The target is a bacterial PIN family protein, the putative toxin component of a toxin-antitoxin system.

Target sequence: MKAVLDTSVLVSGIFWGGQPLKLLELWKKDEIDLLASESILDEYLRTIHRLAQQANRLDLYRAWALMLPSRLRLVTVKKSFKLCRDHDDDMFIDCAISGKAHYIVTGDRDLLVLKQVMSVRIADVKNFLLLI

Starting minibinder: SAEKVIIKVLLEQFKIVDKDKRRLYISSLRHLLGEAINKIIVKLNKKNVSKKKSKRYDLEEQLKIDAKKGLTKKDEKEIIKELIDIKKKIQ

Structure prediction before any mutation:
Amino acid sequence: MKAVLDTSVLVSGIFWGGQPLKLLELWKKDEIDLLASESILDEYLRTIHRLAQQANRLDLYRAWALMLPSRLRLVTVKKSFKLCRDHDDDMFIDCAISGKAHYIVTGDRDLLVLKQVMSVRIADVKNFLLLI
Amino acid sequence: SAEKVIIKVLLEQFKIVDKDKRRLYISSLRHLLGEAINKIIVKLNKKNVSKKKSKRYDLEEQLKIDAKKGLTKKDEKEIIKELIDIKKKIQ
């Protein structure tokens, strides 16, 4: 099972737990593959750093900066499809299509409203966990 | 000190992974090295009591710019040189 996570899903699992944390635990067990481009990893690291600094948990930032490059499956994005109202969200779609992901997992309404792009399904965390 | 250990592990992994995956390791190292480079720059500024400041290549600013941008093959070569130097410093 190959998926692309939006940034909010990842950081929710890191800092707040709940269903996003269950998703990250499946990834840690190699039960799902998380795909990312360089641009996605850059956004992950910026956001984790900012939240970790605010929470006085730079230990989390450093641990995730170590783990992410070894655990993520790199996708080289070949084409931007420019499908989103917010162009910053295009990188998740572009990565998912280029990497042939089964899912994009997101809480973002702009992505969820699309439901599916080509062969890639778009789901929130709850629905994603029910389907796998 | 924990930061130095993490950078050391990332540098060792960077050396052994294939060319394509190196881009992800460079992304993490650039983010972590931005913090270390800032600390070095603060120390250098404290030592800078010279009144001759008219002509300097601002390595600090260039590294901050590079850390914010995506990476090219040229950028990878420059970062590899700096990573090797930083690895010597953290040992």

Every structure and change in binding described here is a computed prediction, and none has been checked by experiment.

## Round 1: Position 20

If we introduce Asp20Ile into the binder, does predicted binding go down? No, it rises sharply. The starting design has no reliable placement on the target, whereas this variant docks with Ile20, in helix 2, against target Leu74. That nonpolar contact may help this particular sequence settle. The variant becomes the running best.

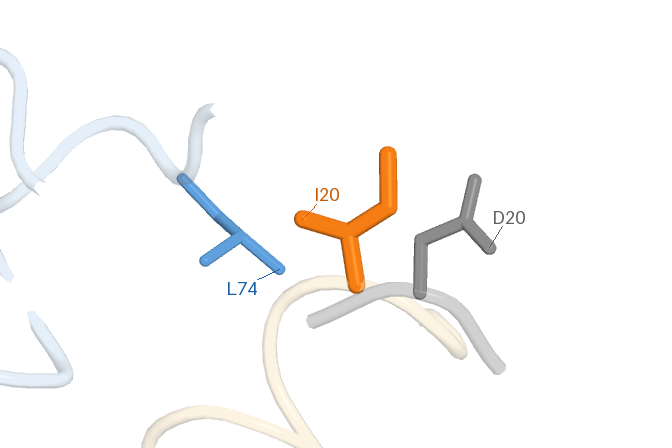
Asp20Ile beside target Leu74, with the old side chain gray, the new one orange and target residues blue. Dashes in these pictures mark polar contacts in a single prediction; the text goes by what most predictions agree on, which may be fewer bonds.

## Round 2: Helices 1 and 2

Would Phe14Ile/Ile20Leu/Ser28Asp be expected to raise or lower binding? Lower it, by a lot. In the running best, binder Phe14 touches target Leu66, Ile20 meets target Leu74, and Ser28 hydrogen-bonds to the target's Ala65 backbone beside Pro69. The variant has no dependable pose. A charged aspartate may suit that backbone site poorly, but any of the three could be responsible.

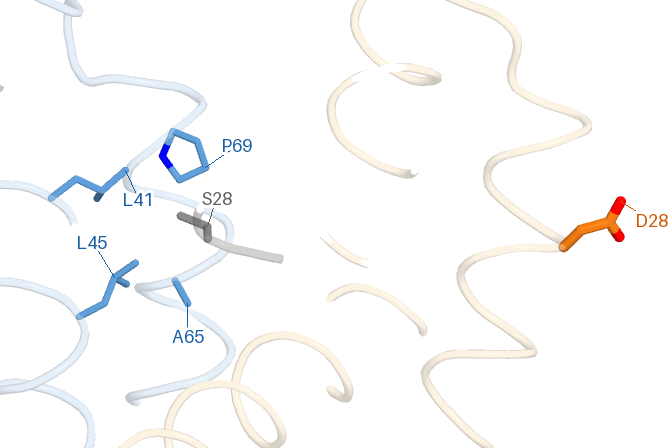
Ser28Asp overlaid on the earlier pose, near target Leu41, Leu45, Ala65 and Pro69.

## Round 3: Positions 25 and 59

What is the predicted effect of Tyr25Phe/Leu59Ile? Strongly unfavourable. Binder Tyr25, in helix 2, rests on target Pro69 and Ser70, while Leu59, in helix 3, makes no lasting target contact. With both changed, the binder no longer docks convincingly.

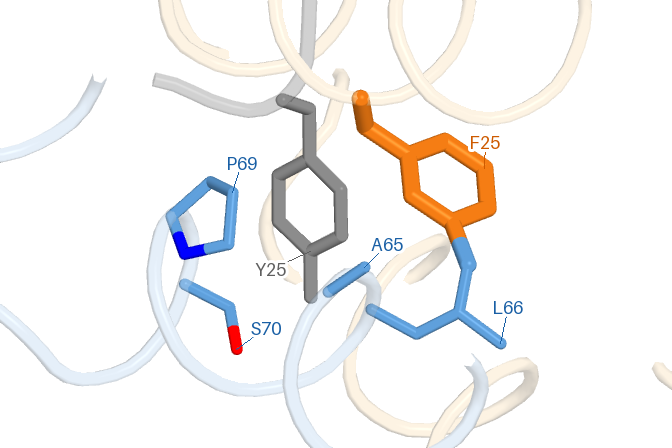
Tyr25Phe with target Ala65, Leu66, Pro69 and Ser70.

## Round 4: Position 25 alone

Is Tyr25Phe by itself an improvement or a regression? A large predicted regression. Phenylalanine keeps the ring and lacks only the hydroxyl, yet the pose becomes uncertain. The hydroxyl may suit the polar surroundings of target Ser70, though no hydrogen bond is modelled for it.

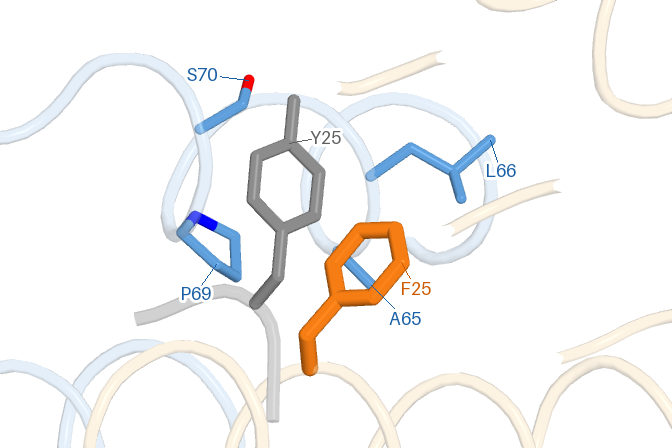
Tyr25Phe near target Ala65, Leu66, Pro69 and Ser70.

## Round 5: Positions 25 and 83

Does Tyr25Phe/Leu83Ile improve, impair or maintain binding? It is predicted to impair it severely. Binder Leu83, in helix 4, only grazes target Leu66 beforehand, and the variant finds no clear placement. The missing tyrosine hydroxyl could account for that by itself.

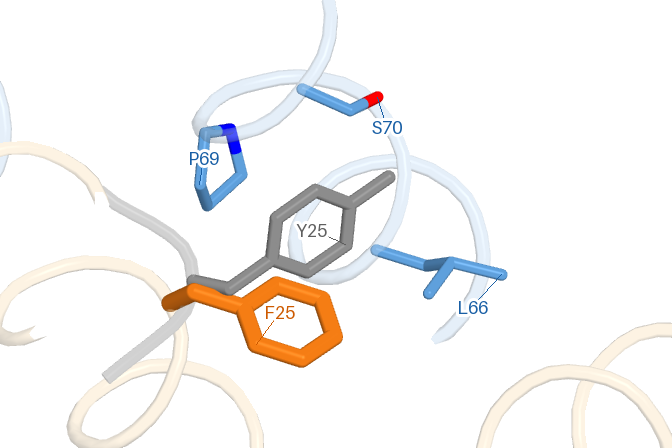
Tyr25Phe beside target Leu66, Pro69 and Ser70.

## Round 6: The end of helix 4

If we introduce Ile86Thr/Ile90Val, does predicted binding drop? Yes, steeply. Binder Ile86 lies against target Arg62, Ala63 and Leu66, and Ile90 against target Ala63, Leu66 and Met67. Both replacements are smaller and threonine is polar, so poorer coverage of this mostly nonpolar patch may explain why docking becomes unreliable.

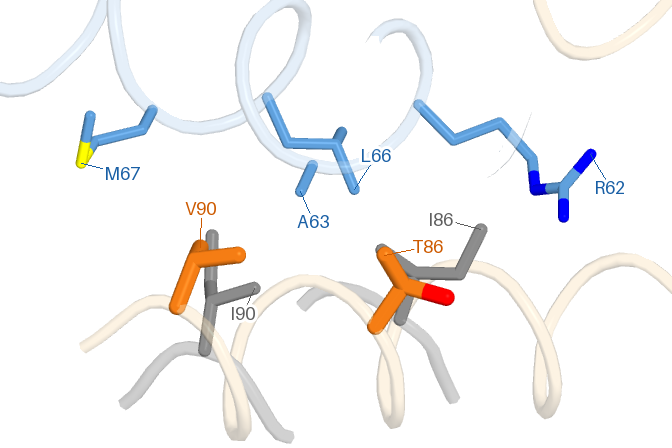
Ile86Thr/Ile90Val with target Arg62, Ala63, Leu66 and Met67.

## Round 7: Positions 38 and 87

Should we expect Asn38Asp/Lys87Leu to raise or lower binding? Lower it considerably. Binder Asn38 has no steady target partner and Lys87 just brushes target Leu66, so the contacts do little to explain the loss of a clear pose.

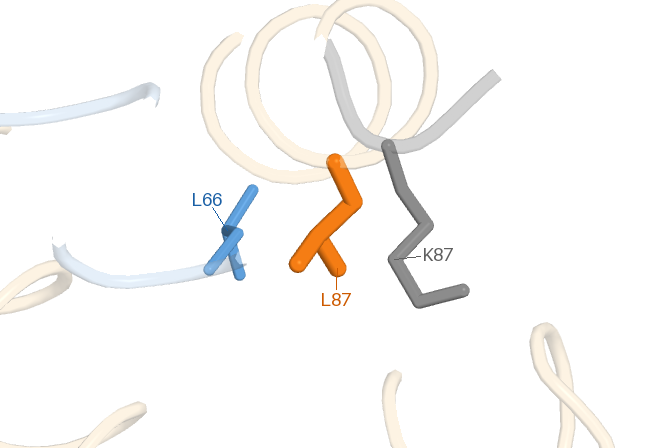
Lys87Leu overlaid on the earlier pose, beside target Leu66.

## Round 8: Position 85

How does Asp85Glu affect modelled binding? It suffers badly. Binder Asp85, in helix 4, has no persistent target contact, and glutamate keeps its charge. The variant nevertheless cannot be placed with confidence, for reasons the contacts do not reveal.

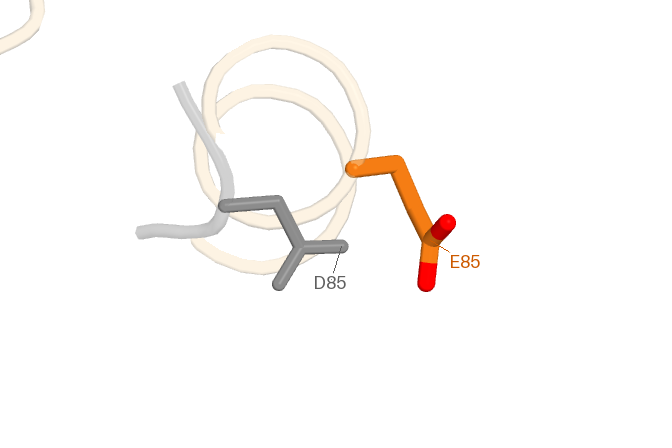
Asp85Glu overlaid on the earlier pose, with no target residue close enough to draw.

## Round 9: Positions 83 and 90

Is Leu83Ile/Ile90Val an improvement or a regression? A predicted improvement, and the new running best. Binder Ile83 now sits against target Leu66, which leucine only grazed. Val90 keeps target Ala63 and Met67 but releases Leu66.

Elsewhere, binder Phe14 leaves target Leu66, Leu32 leaves target Tyr61, and Glu82 loses its salt bridge to target Arg62. A better fit of helix 4 may outweigh those losses, though neither substitution is tested alone. Valine's acceptance here casts suspicion on Ile86Thr in round 6.

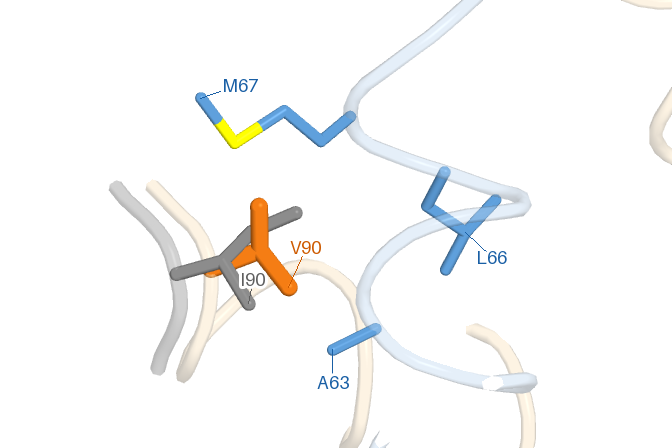
Ile90Val with target Ala63, Leu66 and Met67.

## Round 10: Position 25 in a new background

Does Tyr25Phe now improve, impair or maintain binding? It again greatly impairs predicted binding. Tyrosine's contacts with target Pro69 and Ser70 give way to an uncertain pose, suggesting that the hydroxyl still matters with helix 4 altered.

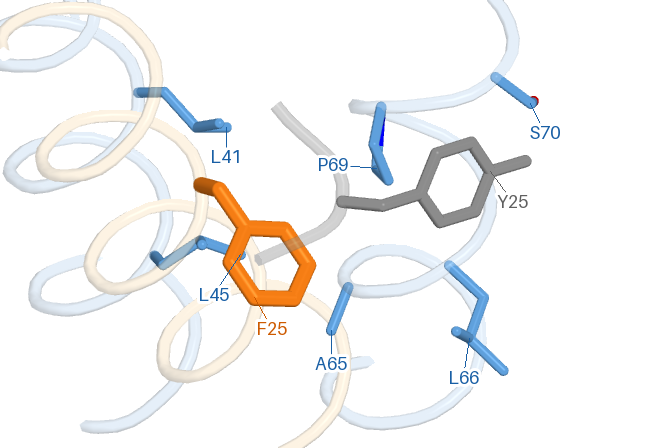
Tyr25Phe overlaid on the earlier pose, among target residues including Leu66, Pro69 and Ser70.

## Round 11: Positions 25 and 62

If we introduce Tyr25Phe/Gln62Lys, does computed binding fall? Yes, a long way, leaving no trustworthy pose. Binder Gln62, in helix 3, has no regular target contact, so the change beside target Pro69 and Ser70 is the likelier cause.

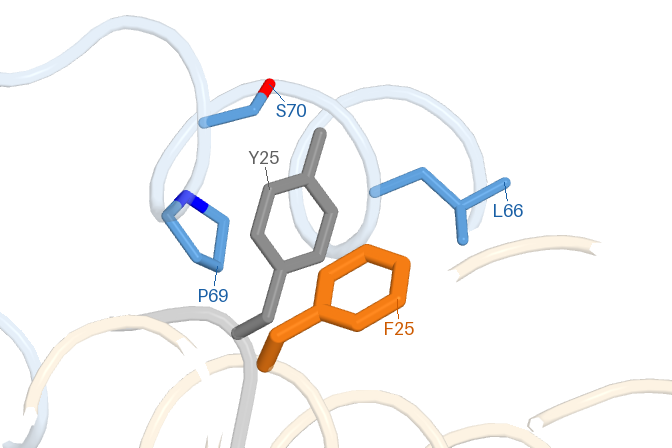
Tyr25Phe near target Leu66, Pro69 and Ser70.

## Round 12: Positions 25 and 60

Would Tyr25Phe/Glu60Asp be expected to raise or lower binding? Lower it sharply, again without convincing docking. Binder Glu60 does not steadily engage the target, and shortening it apparently cannot make up for replacing Tyr25.

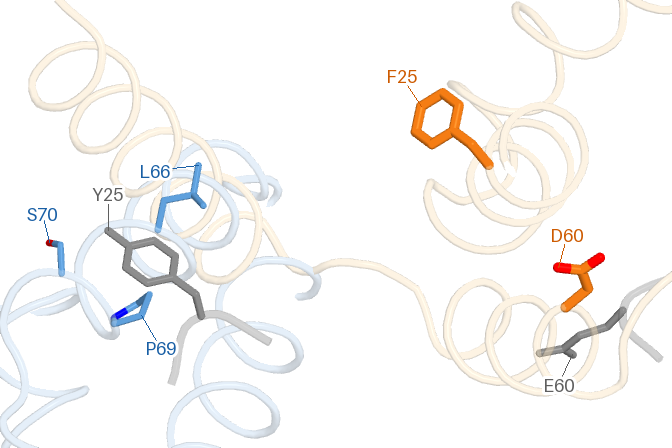
Tyr25Phe/Glu60Asp overlaid on the earlier pose, with target Leu66, Pro69 and Ser70.

## Round 13: Positions 21 and 31

What is the predicted effect of Lys21Ile/His31Met? Very unfavourable. Binder Lys21 hydrogen-bonds to the target backbone at Pro69, Ser70 and Leu72, where a helix ends. Binder His31 hydrogen-bonds to target Asp42, touches Leu45 and makes a backbone hydrogen bond with Tyr61. Nonpolar replacements cannot supply the side-chain bonds, which plausibly explains why no settled pose remains, though their shares cannot be separated.

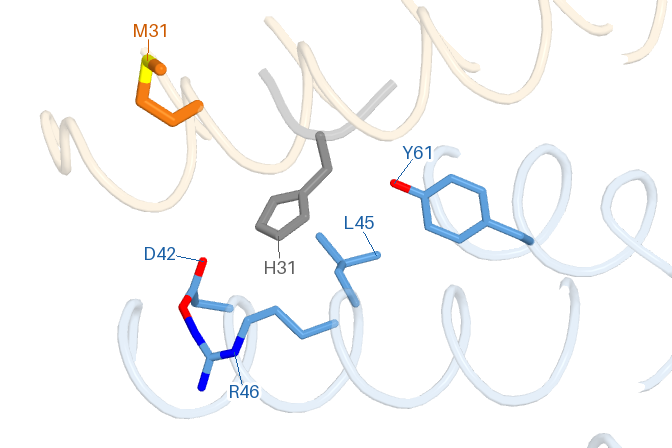
His31Met overlaid on the earlier pose, with target Asp42, Leu45, Arg46 and Tyr61.

## Round 14: The start of helix 2

Is Ile20Val/Arg23Lys/Tyr25Val an improvement or a regression? A major predicted regression, with no reliable placement. Binder Arg23 forms a salt bridge with target Glu38, hydrogen-bonds to target Thr76 and joins Ile20 on target Leu74. Lysine may not span those partners, and the valines offer less surface to target Leu74, Pro69 and Ser70. Any of these could contribute.

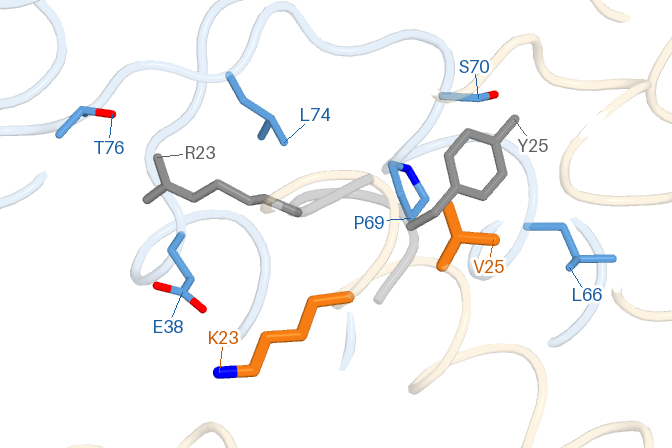
Arg23Lys/Tyr25Val with target Glu38, Pro69, Ser70, Leu74 and Thr76.

## Round 15: Helix 3

Does Leu59Ile/Glu60Asp improve, impair or maintain binding? It improves predicted binding, and both substitutions are carried forward. Neither position holds a target contact before or after, so the effect may be indirect. Each previously failed alongside Tyr25Phe, a reminder that one harmful substitution can obscure its companions.

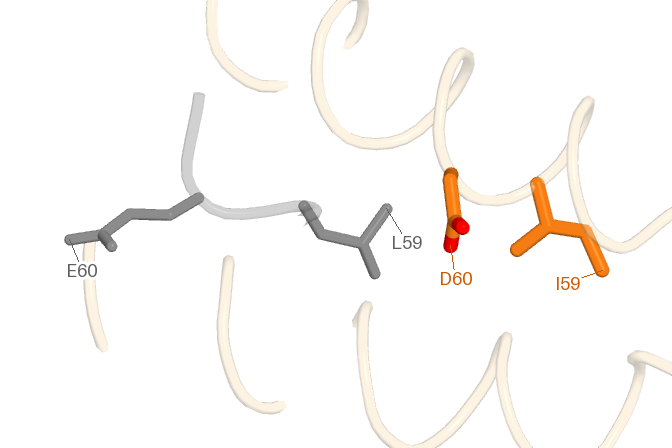
Leu59Ile/Glu60Asp with the old binder overlaid on the new pose and no target residue close enough to draw.

## Round 16: Positions 20, 39 and 56

If we introduce Ile20Asp/Lys39Arg/Arg56Pro, does predicted binding go down? No, it goes up, giving a new running best. The restored Asp20 still touches target Leu74, so isoleucine is unnecessary in this background. Binder Arg39, like the lysine before it, sits near the like-charged target Arg62, and position 56 remains without a steady contact.

Binder Arg23 gains packing against target Glu38, and Leu24 against target Leu41. Helix 2 may be seated better, but no single substitution can take the credit.

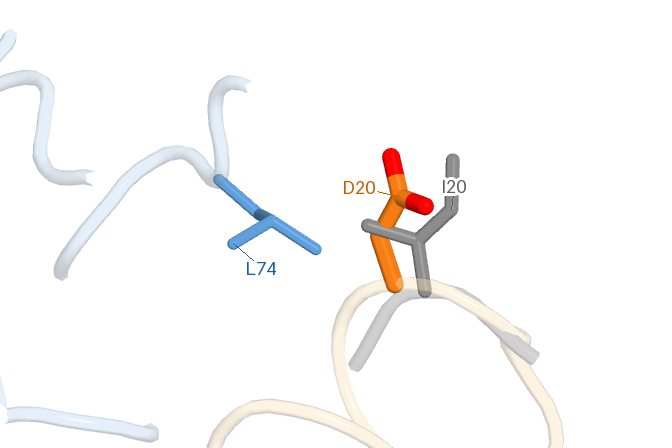
Ile20Asp beside target Leu74.

## Round 17: Position 27

Should Ser27Val be expected to raise or lower binding? Lower it substantially. Binder Ser27 only skims target Glu38, Leu41 and Leu45, whereas valine presses against Glu38, Leu41 and Asp42.

Binder Ile6 gains contact with target Arg62, and Val9 and Leu10 with target Leu66. Meanwhile, binder Asp20 leaves target Leu74, and Leu32 and Ile83 leave target Leu66. A branched, nonpolar group beside two acids may push the binder into a poorer fit.

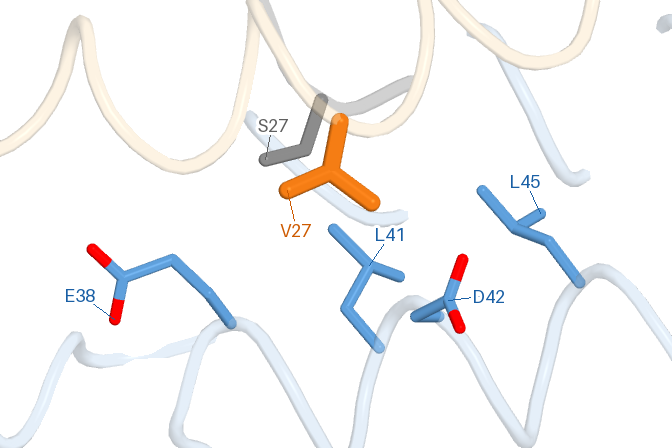
Ser27Val with target Glu38, Leu41, Asp42 and Leu45.

## Round 18: Position 52

How does Lys52Leu affect predicted binding? It is essentially unaltered. Neither side chain makes lasting contact with the target, and the running best is retained.

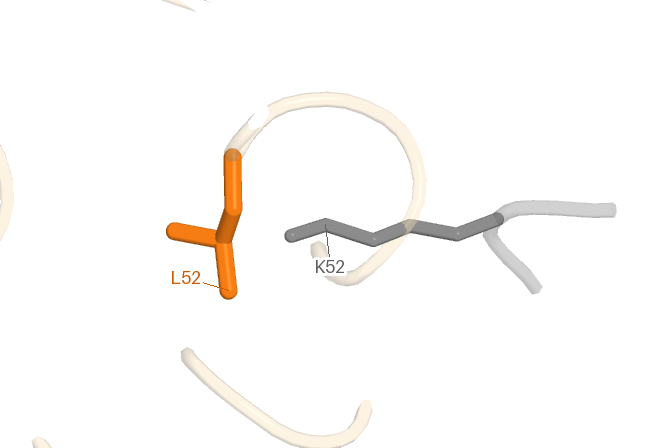
Lys52Leu with the old binder overlaid on the new pose and no target residue close enough to draw.

## What the predictions favour

The best design overall comes from round 16. It carries Lys39Arg/Arg56Pro/Leu59Ile/Glu60Asp/Leu83Ile/Ile90Val, has a confidently modelled interface and is predicted to bind far better than the start.

Final sequence: SAEKVIIKVLLEQFKIVDKDKRRLYISSLRHLLGEAINRIIVKLNKKNVSKKKSKPYDIDEQLKIDAKKGLTKKDEKEIIKEIIDIKKKVQ

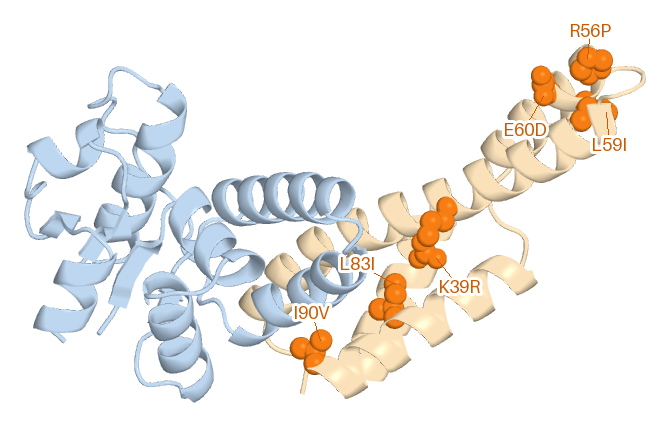
The final complex, with the target pale blue, the binder pale orange and side chains that differ from the start as orange spheres.

The predictions favour a binder whose helix 2 combines polar anchors with nonpolar packing. Lys21 donates hydrogen bonds to the target backbone around Pro69, Arg23 pairs with target Glu38 and Thr76, His31 with target Asp42, and Glu35 with target Arg62. Between them, Leu24 covers target Leu41, Pro69, Leu72 and Leu74, and Leu32 covers target Arg62, Ala65 and Leu66. Tyrosine is preferred at binder position 25, and small serines suit 27 and 28. On helix 4, branched nonpolar Ile83, Ile86 and Val90 cover the target patch around Ala63, Leu66 and Met67.

The clearest things to avoid are Tyr25Phe, Ser27Val and the unexplained Asp85Glu, each predicted to be harmful alone. Replacing the polar anchors, charging position 28 or making position 86 polar also looks risky, although that evidence comes only from combined substitutions.